# A Minibinder Against a Biotin Ligase

The target is the biotin--[acetyl-CoA-carboxylase] ligase of a Verrucomicrobiota bacterium, or possibly a single domain of it. Enzymes of this family attach biotin to carboxylases.

Target sequence: MTSGRKFKGLGSRVEWHESLGSTNDRALEIVLEHGREAEGWIVGAEAQTAGRGRKGAQWLCEPGRGLAFSLVLCPRWERRYWGWLSLGAALSVCTGGPEPLGLAPSIKWPNDVLVEDRKVCGILIETRGPCAVVGIGLNVNESALPPELGAISLFQLLGREVDREELVGQIREKMTELLELDPQVIAERVWERLAWKDKVVVTASGRKGRIRGFGENGELKVETPGELLTLCDPEGVRLAERLY

The site includes the target's strand from R13 to H17, the preceding loop from K6 to S12, and the loop residues E18 and E46. It extends to D163 and the helical residues R164 to E166. The binder is a 93-residue protein that meets this surface with its first strand and the region around its third helix.

Starting design: MTLTIVVEEEAPSSDPGARARIRALFERGKRFLERYLRRQLPGARIDVRMTMEVEPEGDRVKYIAILHIDSDDDRVSLAPSRVWRALRAELDR

A model of the two together, with the target as the first chain:
């Protein structure tokens, strides 16, 4: 075999748009049309106009600098384990993006990637039928990001431009490898990278506690006085304010 | 390798020649893309097919070119965003 299945570079089906409402929405349409044959399809866009992240900060990036794309996965896992997709995608971004570049990323539960406690990547999983669409927004070559976002780009961290196409290919390769892992292995590798393991965090309800591990399907276990909480996805946690 | 590139143009609904002008522009873009890809993939078989969609939206009309690229050379690394930018630059010339 002449190396055609090395998982580097873009896969066999790619759409690249000047503008879309959302790359996830377009990828979900592809899943509806093709079912499992949509697996591996990539949808990218230079701009998203009806995006679910309607914060103006993303619109300040110059075209060609940031990276917004969606990847279709069709896991053969039991459906209950699909709770690991968000953390697994974050792991795949870490191992396929910043780590090969010499950076030390961490994962902010449930779906953000940080470097130096600043956001470089956000992830949104949406499912349809036998497939999940993994939406990835990665700050790659932006030279200036609005300070209020608490965000940073790979360019700002490295002092050099990064090939966006290589990142997509490497992240896709890691996503493909992810689907072959047991949930316990995913949990261990995410744990190694998890932000704030030894810090006090605050839940969306205002409860303070310390992260202790994961539930069976990627829930976050947070210990408070007298109670071990199990947190489910959408609201996340934040770092407790500095005391003194 | 299968690659789809999507580009857009927009014109006022009141512009009676816009459809024909933009179709001609997209055809020039398709011919450019064929040349560009042959240079990027020397010796490969390359098929570029184009359709155009028209989306009226109030007093504006959006014209969308959908270019489907198929090649028998899956070992050549193409950069979709670079292909898109090359085409966009030609259309903006």
């Amino acid at each position: 075999m002449t190396s055609g299945r090395k998982f580097k570079g873009l896969g066999s089906r790619v759409e690249w748009h000047e503008s879309l409402g959302s790359t996830n929405d377009r990828a979900l349409e592809i899943v509806l049309e093709h079912g499992r044959e949509a697996e591996g399809w990539i949808v990218g866009a230079e701009a998203q106009t009806a995006g679910r992240g309607r914060k103006g900060a993303q619109w300040l990036c110059e075209p060609g600098r940031g990276l917004a794309f969606s990847l279709v996965l069709c896991p053969r896992w039991e459906r209950r384990y699909w709770g690991w997709l968000s953390l697994g995608a974050a792991l795949s971004v870490c191992t396929g993006g910043p780590e090969p570049l010499g950076l030390a990323p961490s994962i902010k539960w449930p779906n953000d990637v940080l470097v130096e406690d600043r956001k470089v990547c956000g992830i949104l999983i949406e499912t349809r039928g036998p497939c999940a669409v993994v939406g990835i927004g990665l700050n790659v070559n932006e030279s200036a990001l609005p300070p209020e976002l608490g965000a940073i780009s790979l360019f700002q961290l490295l002092g050099r431009e990064v090939d966006r196409e290589e990142l997509v290919g490497q992240i896709r390769e890691k996503m493909t490898e992810l689907l072959e892992l047991d949930p316990q292995v995913i949990a261990e590798r995410v744990w190694e990278r998890l932000a704030w393991k030894d810090k006090v965090v605050v839940t969306a309800s205002g409860r303070k506690g310390r992260i202790r591990g994961f539930g069976e399907n990627g829930e976050l276990k947070v210990e408070t006085p007298g109670e071990l909480l199990t947190l489910c996805d959408p609201e996340g946690v934040r770092l407790a304010e500095r005391l003194y | 390798m299968t690659l789809t590139i999507v580009v857009e143009e927009e014109a006022p609904s009141s512009d009676p020649g816009a459809r024909a002008r933009i179709r001609a522009l997209f055809e020039r873009g398709k011919r450019f893309l064929e040349r560009y890809l042959r240079r990027q993939l020397p010796g490969a078989r390359i098929d570029v097919r184009m359709t155009m969609e028209v989306e009226p939206e109030g007093d504006r009309v959006k014209y969308i070119a959908i270019l489907h690229i198929d090649s028998d050379d899956d070992r050549v690394s193409l950069a979709p965003s670079r292909v898109w930018r090359a085409l966009r630059a030609e259309l903006d010339r």

All structures described here are models, and each effect on binding is predicted from the modelled interface rather than measured. Every mutant is made from the running best, initially the starting design, and compared with it. Substitutions always refer to the binder.

## 1. R82H

R82, in the binder's third helix, forms a salt bridge with target D163. The R82H variant shows far poorer predicted binding, and arginine stays.

The mutant cannot be placed reliably on the target. Histidine is shorter than arginine and mostly neutral, so it probably lacks the reach and charge that suit this acidic patch.

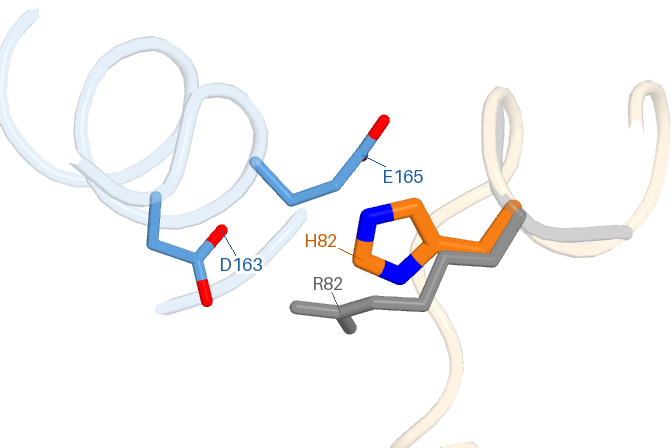
R82H laid onto the earlier design's pose, with the old side chain in gray, the new one in orange and target D163 and E165 in blue. Here and below, any dashes link polar atoms that lie close in one sampled model; the text counts only contacts that most of the models share.

## 2. I5F and R85W

Binder I5, in the first strand, only grazes target W16, while R85, in the third helix, lies near the similarly charged target R164. The complex bearing I5F and R85W is predicted to be looser than that of the running best, and neither substitution is kept.

No dependable bound arrangement emerges. Removing a repulsion might be expected to help, but any benefit seems outweighed, perhaps by the difficulty of housing an aromatic ring at one or both positions.

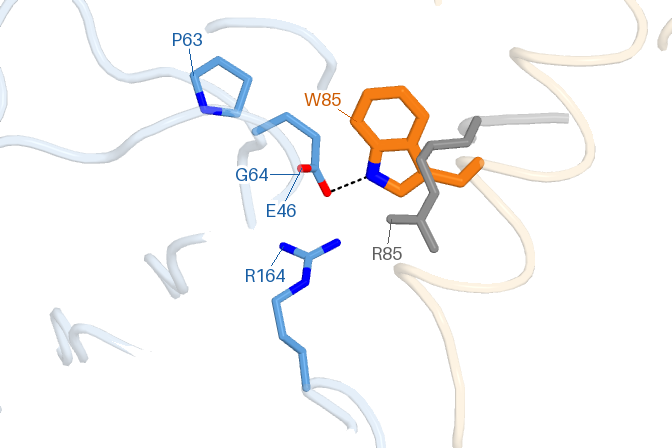
R85W with target E46, P63, G64 and R164.

## 3. W84H

W84, in the binder's third helix, rests against target W16, E18 and E46. With W84H, the computed interaction is essentially undisturbed, and the running best stands.

Histidine keeps the contacts with W16 and E18 but gives up E46. A smaller ring apparently supplies enough packing, which suggests that the full bulk of tryptophan is unnecessary.

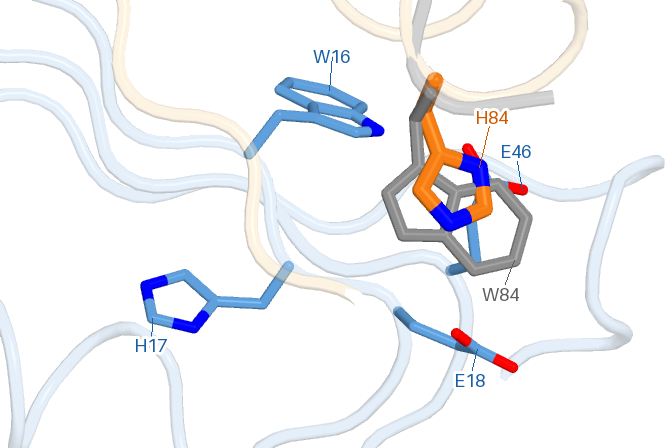
W84H with target W16, H17, E18 and E46.

## 4. T4M and P80H

Binder T4 pairs with the target strand through backbone hydrogen bonds to V14 and W16, and leans on E15. Binder P80, at the start of the third helix, sits against target L10, V14 and W16. The variant carrying T4M and P80H shows far poorer predicted binding and is set aside.

Its position on the target is uncertain. A polar imidazole may fit badly on the hydrophobic patch beneath the proline, and methionine favors a strand less than threonine does, but this mutant cannot separate the effects.

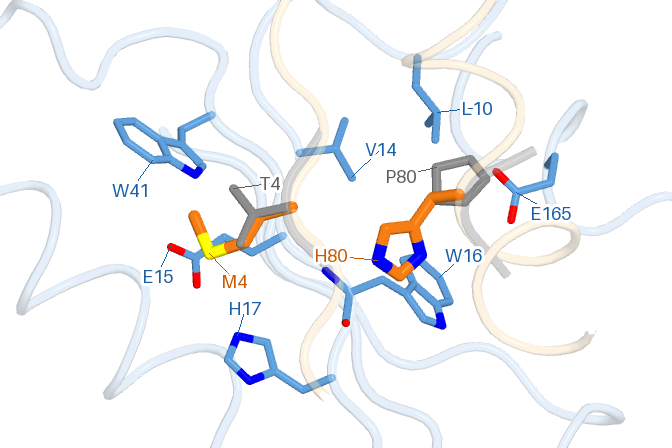
P80H and T4M laid onto the earlier design's pose, near target L10, V14, E15, W16 and E165.

## 5. R75K and W84Q

R75, in the binder's second helix, has no lasting contact with the target, whereas W84 touches target W16, E18 and E46. With R75K and W84Q, the complex is expected to be much looser, so the running best is unchanged.

The models offer no trustworthy placement. Since histidine is tolerated at position 84, flexible, polar glutamine may lack the packing surface that a ring provides. A contribution from R75K cannot be excluded.

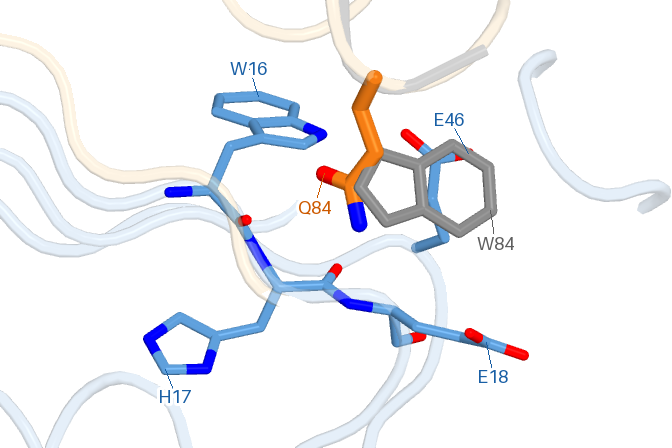
W84Q laid onto the earlier design's pose, near target W16, H17, E18 and E46.

## 6. M1P

M1 opens the binder's first strand and just brushes target S12. Due to M1P, the predicted interaction is greatly reinforced, and this mutant becomes the running best.

Proline also only brushes S12, so its own contacts do not explain the gain. Elsewhere, binder S77 now packs against target V14, hydrogen-bonds to the backbone of G11, and bonds through its own backbone to R172, while binder P80 loses touch with target L10. A stiffer strand end may seat the binder differently, although that is conjecture.

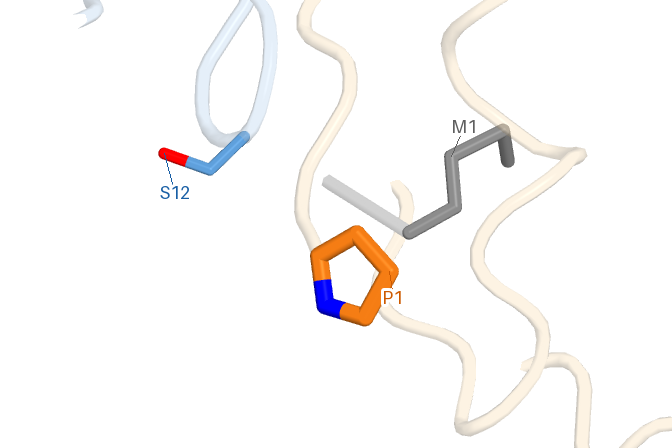
M1P beside target S12.

## 7. P80Y

In the running best, binder P80 lies against target V14 and W16. The P80Y variant shows much poorer computed binding, and proline is retained.

No convincing complex is obtained. Tyrosine is probably too large for this close approach, and it also gives up the backbone restraint that suits proline to the first turn of a helix.

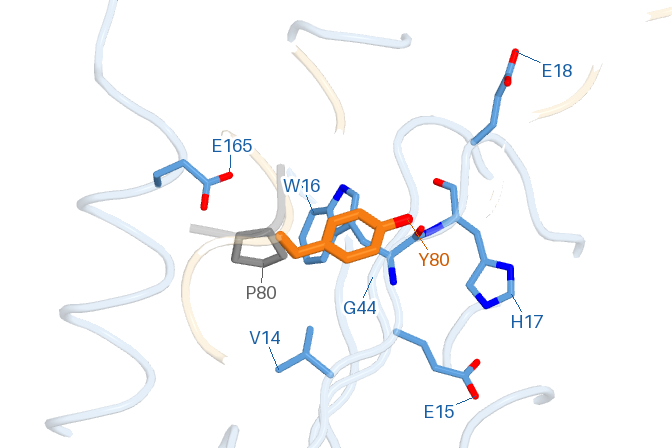
P80Y laid onto the earlier design's pose, near target V14, W16, G44 and E165.

## 8. A79P

A79, in the loop before the binder's third helix, touches target E165. The complex bearing A79P is predicted to be far looser than that of the running best, and the substitution is dropped.

The new contacts cannot be assigned with confidence. Proline removes a backbone NH and restricts the chain, so placing it directly before P80 may distort the loop that positions the helix.

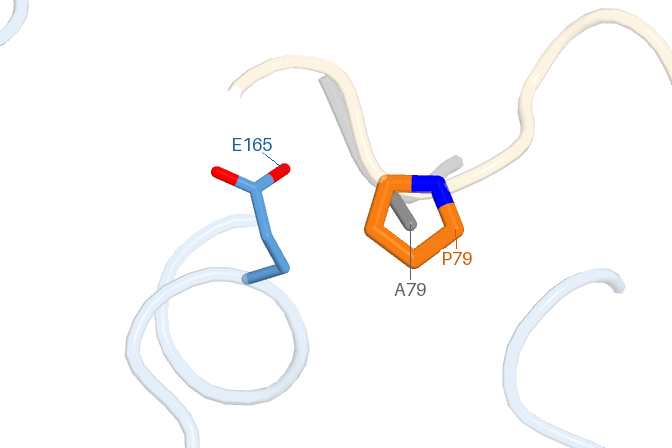
A79P beside target E165.

## 9. E8T and A79R

E8, in the binder's first strand, makes a backbone hydrogen bond to target E18 but also brings a negative charge close to it. Binder A79 rests on target E165. Due to E8T and A79R together, the modelled interaction is reinforced, and both are carried forward.

T8 preserves the hydrogen bond without the repulsion. R79 still packs against E165 and forms salt bridges with both D163 and E165. Binder D74, P80 and R88 gain packing against target F7, E165 and E18, respectively. Meanwhile, binder R82 loses its bridge to D163, and S77 and S81 lose hydrogen bonds to target R172 and E165. Better charge matching is a plausible cause, but neither substitution can be credited alone.

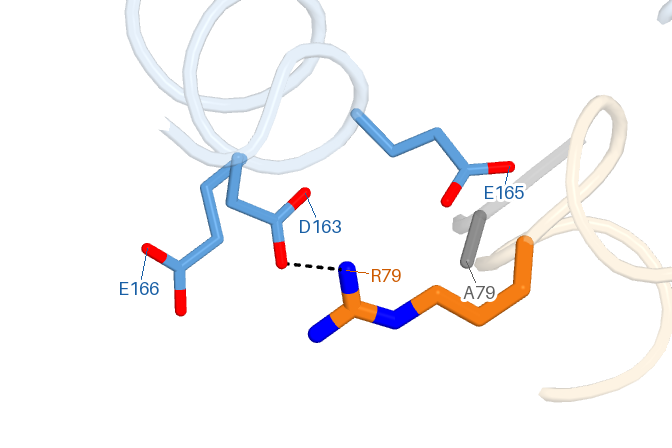
A79R with target D163, E165 and E166.

## 10. D74P

D74, in the binder's second helix, lies against target F7. The D74P variant shows essentially unchanged predicted binding and is not adopted.

Proline makes no persistent contact with the target. The lost packing against F7 therefore seems to contribute little.

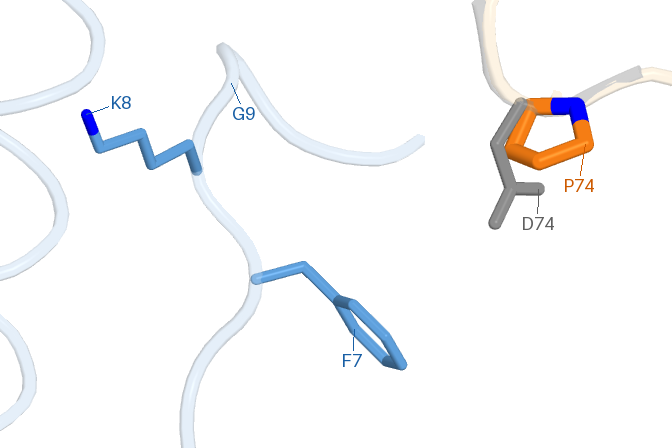
D74P with target F7, K8 and G9.

## 11. P80N

Binder P80 now nestles among target L10, V14, W16 and E165. The complex bearing P80N is expected to be far looser, and proline again remains.

The mutant finds no well-defined position. Asparagine is much smaller than tyrosine, so bulk alone cannot account for both results. The likelier requirement is proline's combination of a compact nonpolar ring and a restrained backbone.

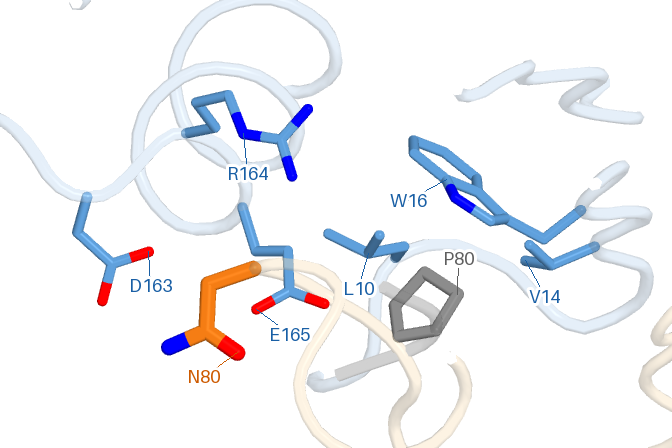
P80N laid onto the earlier design's pose, near target L10, V14, W16 and E165.

## 12. L78I and R88H

L78, in the binder's second helix, skims target K8, G9, L10 and E165. R88, in the third helix, packs against target E18 and forms a salt bridge with it. Due to L78I and R88H, the predicted interaction is severely undermined, and both are discarded.

The bound geometry is unresolved. Histidine would probably forfeit the salt bridge, and β-branched isoleucine suits a helix less well than leucine. Either change, or both, could be responsible.

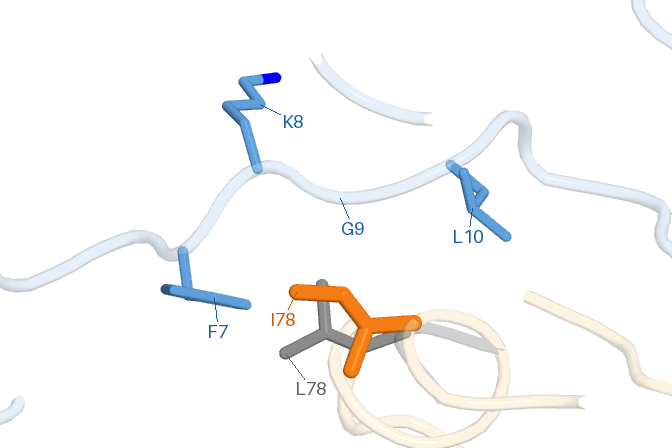
L78I with target F7, K8, G9 and L10.

## 13. T4I

Binder T4 shares backbone hydrogen bonds with target V14 and W16 and packs against E15. The T4I variant shows better predicted binding and becomes the running best.

Isoleucine keeps these contacts and also reaches target R13. Like threonine, it is β-branched and well suited to a strand, but its larger hydrocarbon surface probably covers more of the aliphatic stems of R13 and E15. Methionine, tried only alongside P80H, offers no clean comparison.

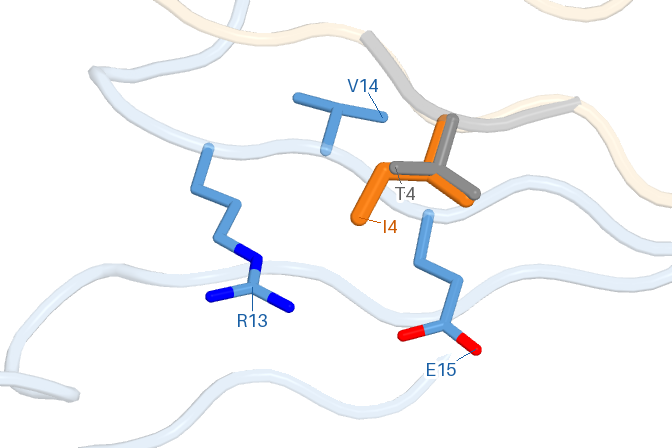
T4I with target R13, V14 and E15.

## 14. P1M and R79M

Binder P1 now rests on target S12, and R79 forms salt bridges with target D163 and E165. The complex bearing P1M and R79M is predicted to be much looser, so P1 and R79 stay.

M1 still contacts S12, but M79 scarcely reaches E165. Binder V6 and T8 lose their hydrogen bonds to target E18, and D74 leaves target F7. A new salt bridge from binder R82 to E165 and packing of W84 against target W16 apparently fail to compensate. Both substitutions may contribute, since one reverses the favorable M1P and the other removes a complementary charge.

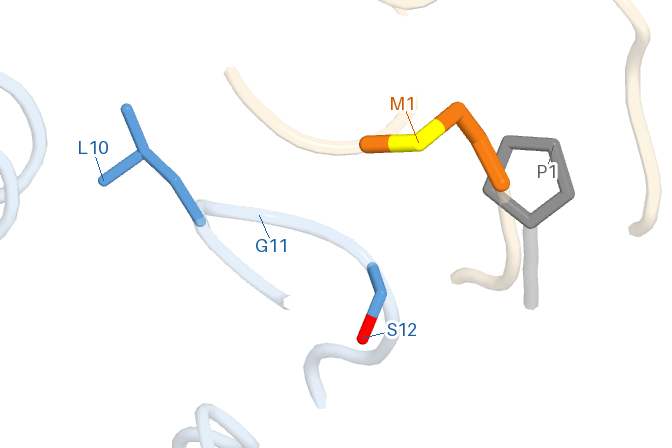
P1M with target L10, G11 and S12.

## 15. W84L

In the running best, binder W84 touches target E18 and E46 but no longer W16. Due to W84L, the computed interaction is reinforced, and the substitution is kept.

Leucine lies along target W16, H17 and E18. Binder V7 gains packing against E18, while R88 loses its packing there but retains the salt bridge. Taken with the histidine and glutamine mutants, this suggests that a snug, largely nonpolar surface matters more here than size or aromaticity.

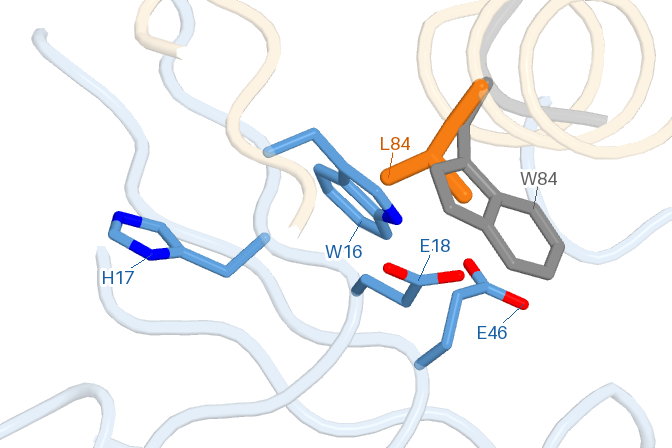
W84L with target W16, H17, E18 and E46.

## What the target asks of a binder

The overall best design carries M1P, T4I, E8T, A79R and W84L. Its interface is modelled with confidence, and its predicted binding is far better than that of the starting design.

Final sequence: PTLIIVVTEEAPSSDPGARARIRALFERGKRFLERYLRRQLPGARIDVRMTMEVEPEGDRVKYIAILHIDSDDDRVSLRPSRVLRALRAELDR

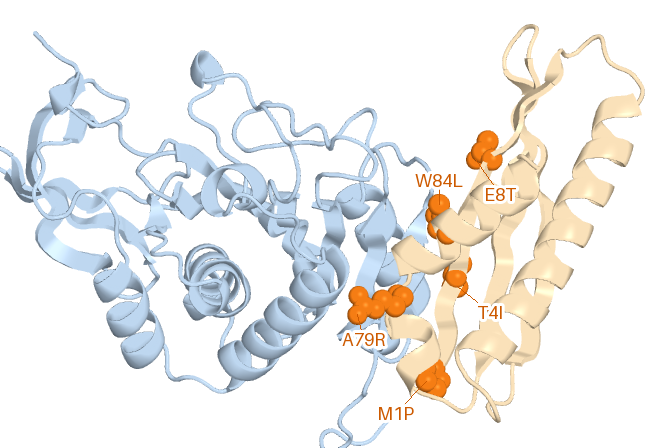
The whole final complex, with the target in pale blue, the binder in pale orange and the side chains that differ from the start as orange spheres.

The predictions favor a binder strand whose positions 2, 4 and 6 pair with the target backbone from S12 to E18. Position 4 benefits from a β-branched hydrophobic side chain, and position 1 from proline, for reasons the contacts leave unclear. A neutral residue at position 8 may help by avoiding repulsion from target E18.

Around the binder's third helix, they favor proline at 80 against target L10, V14 and W16, and a medium-sized hydrophobic residue at 84. Binder S81, never varied, adds packing and hydrogen bonds between them. Arginines at 79 and 88 complement the target's acidic residues, although both are tested only in double mutants, and arginine is preferred to histidine at 82.

The changes to avoid, on these predictions, are bulky or polar replacements for P80, proline at 79, and removal of positive charge facing the target's D163, E165 and E18.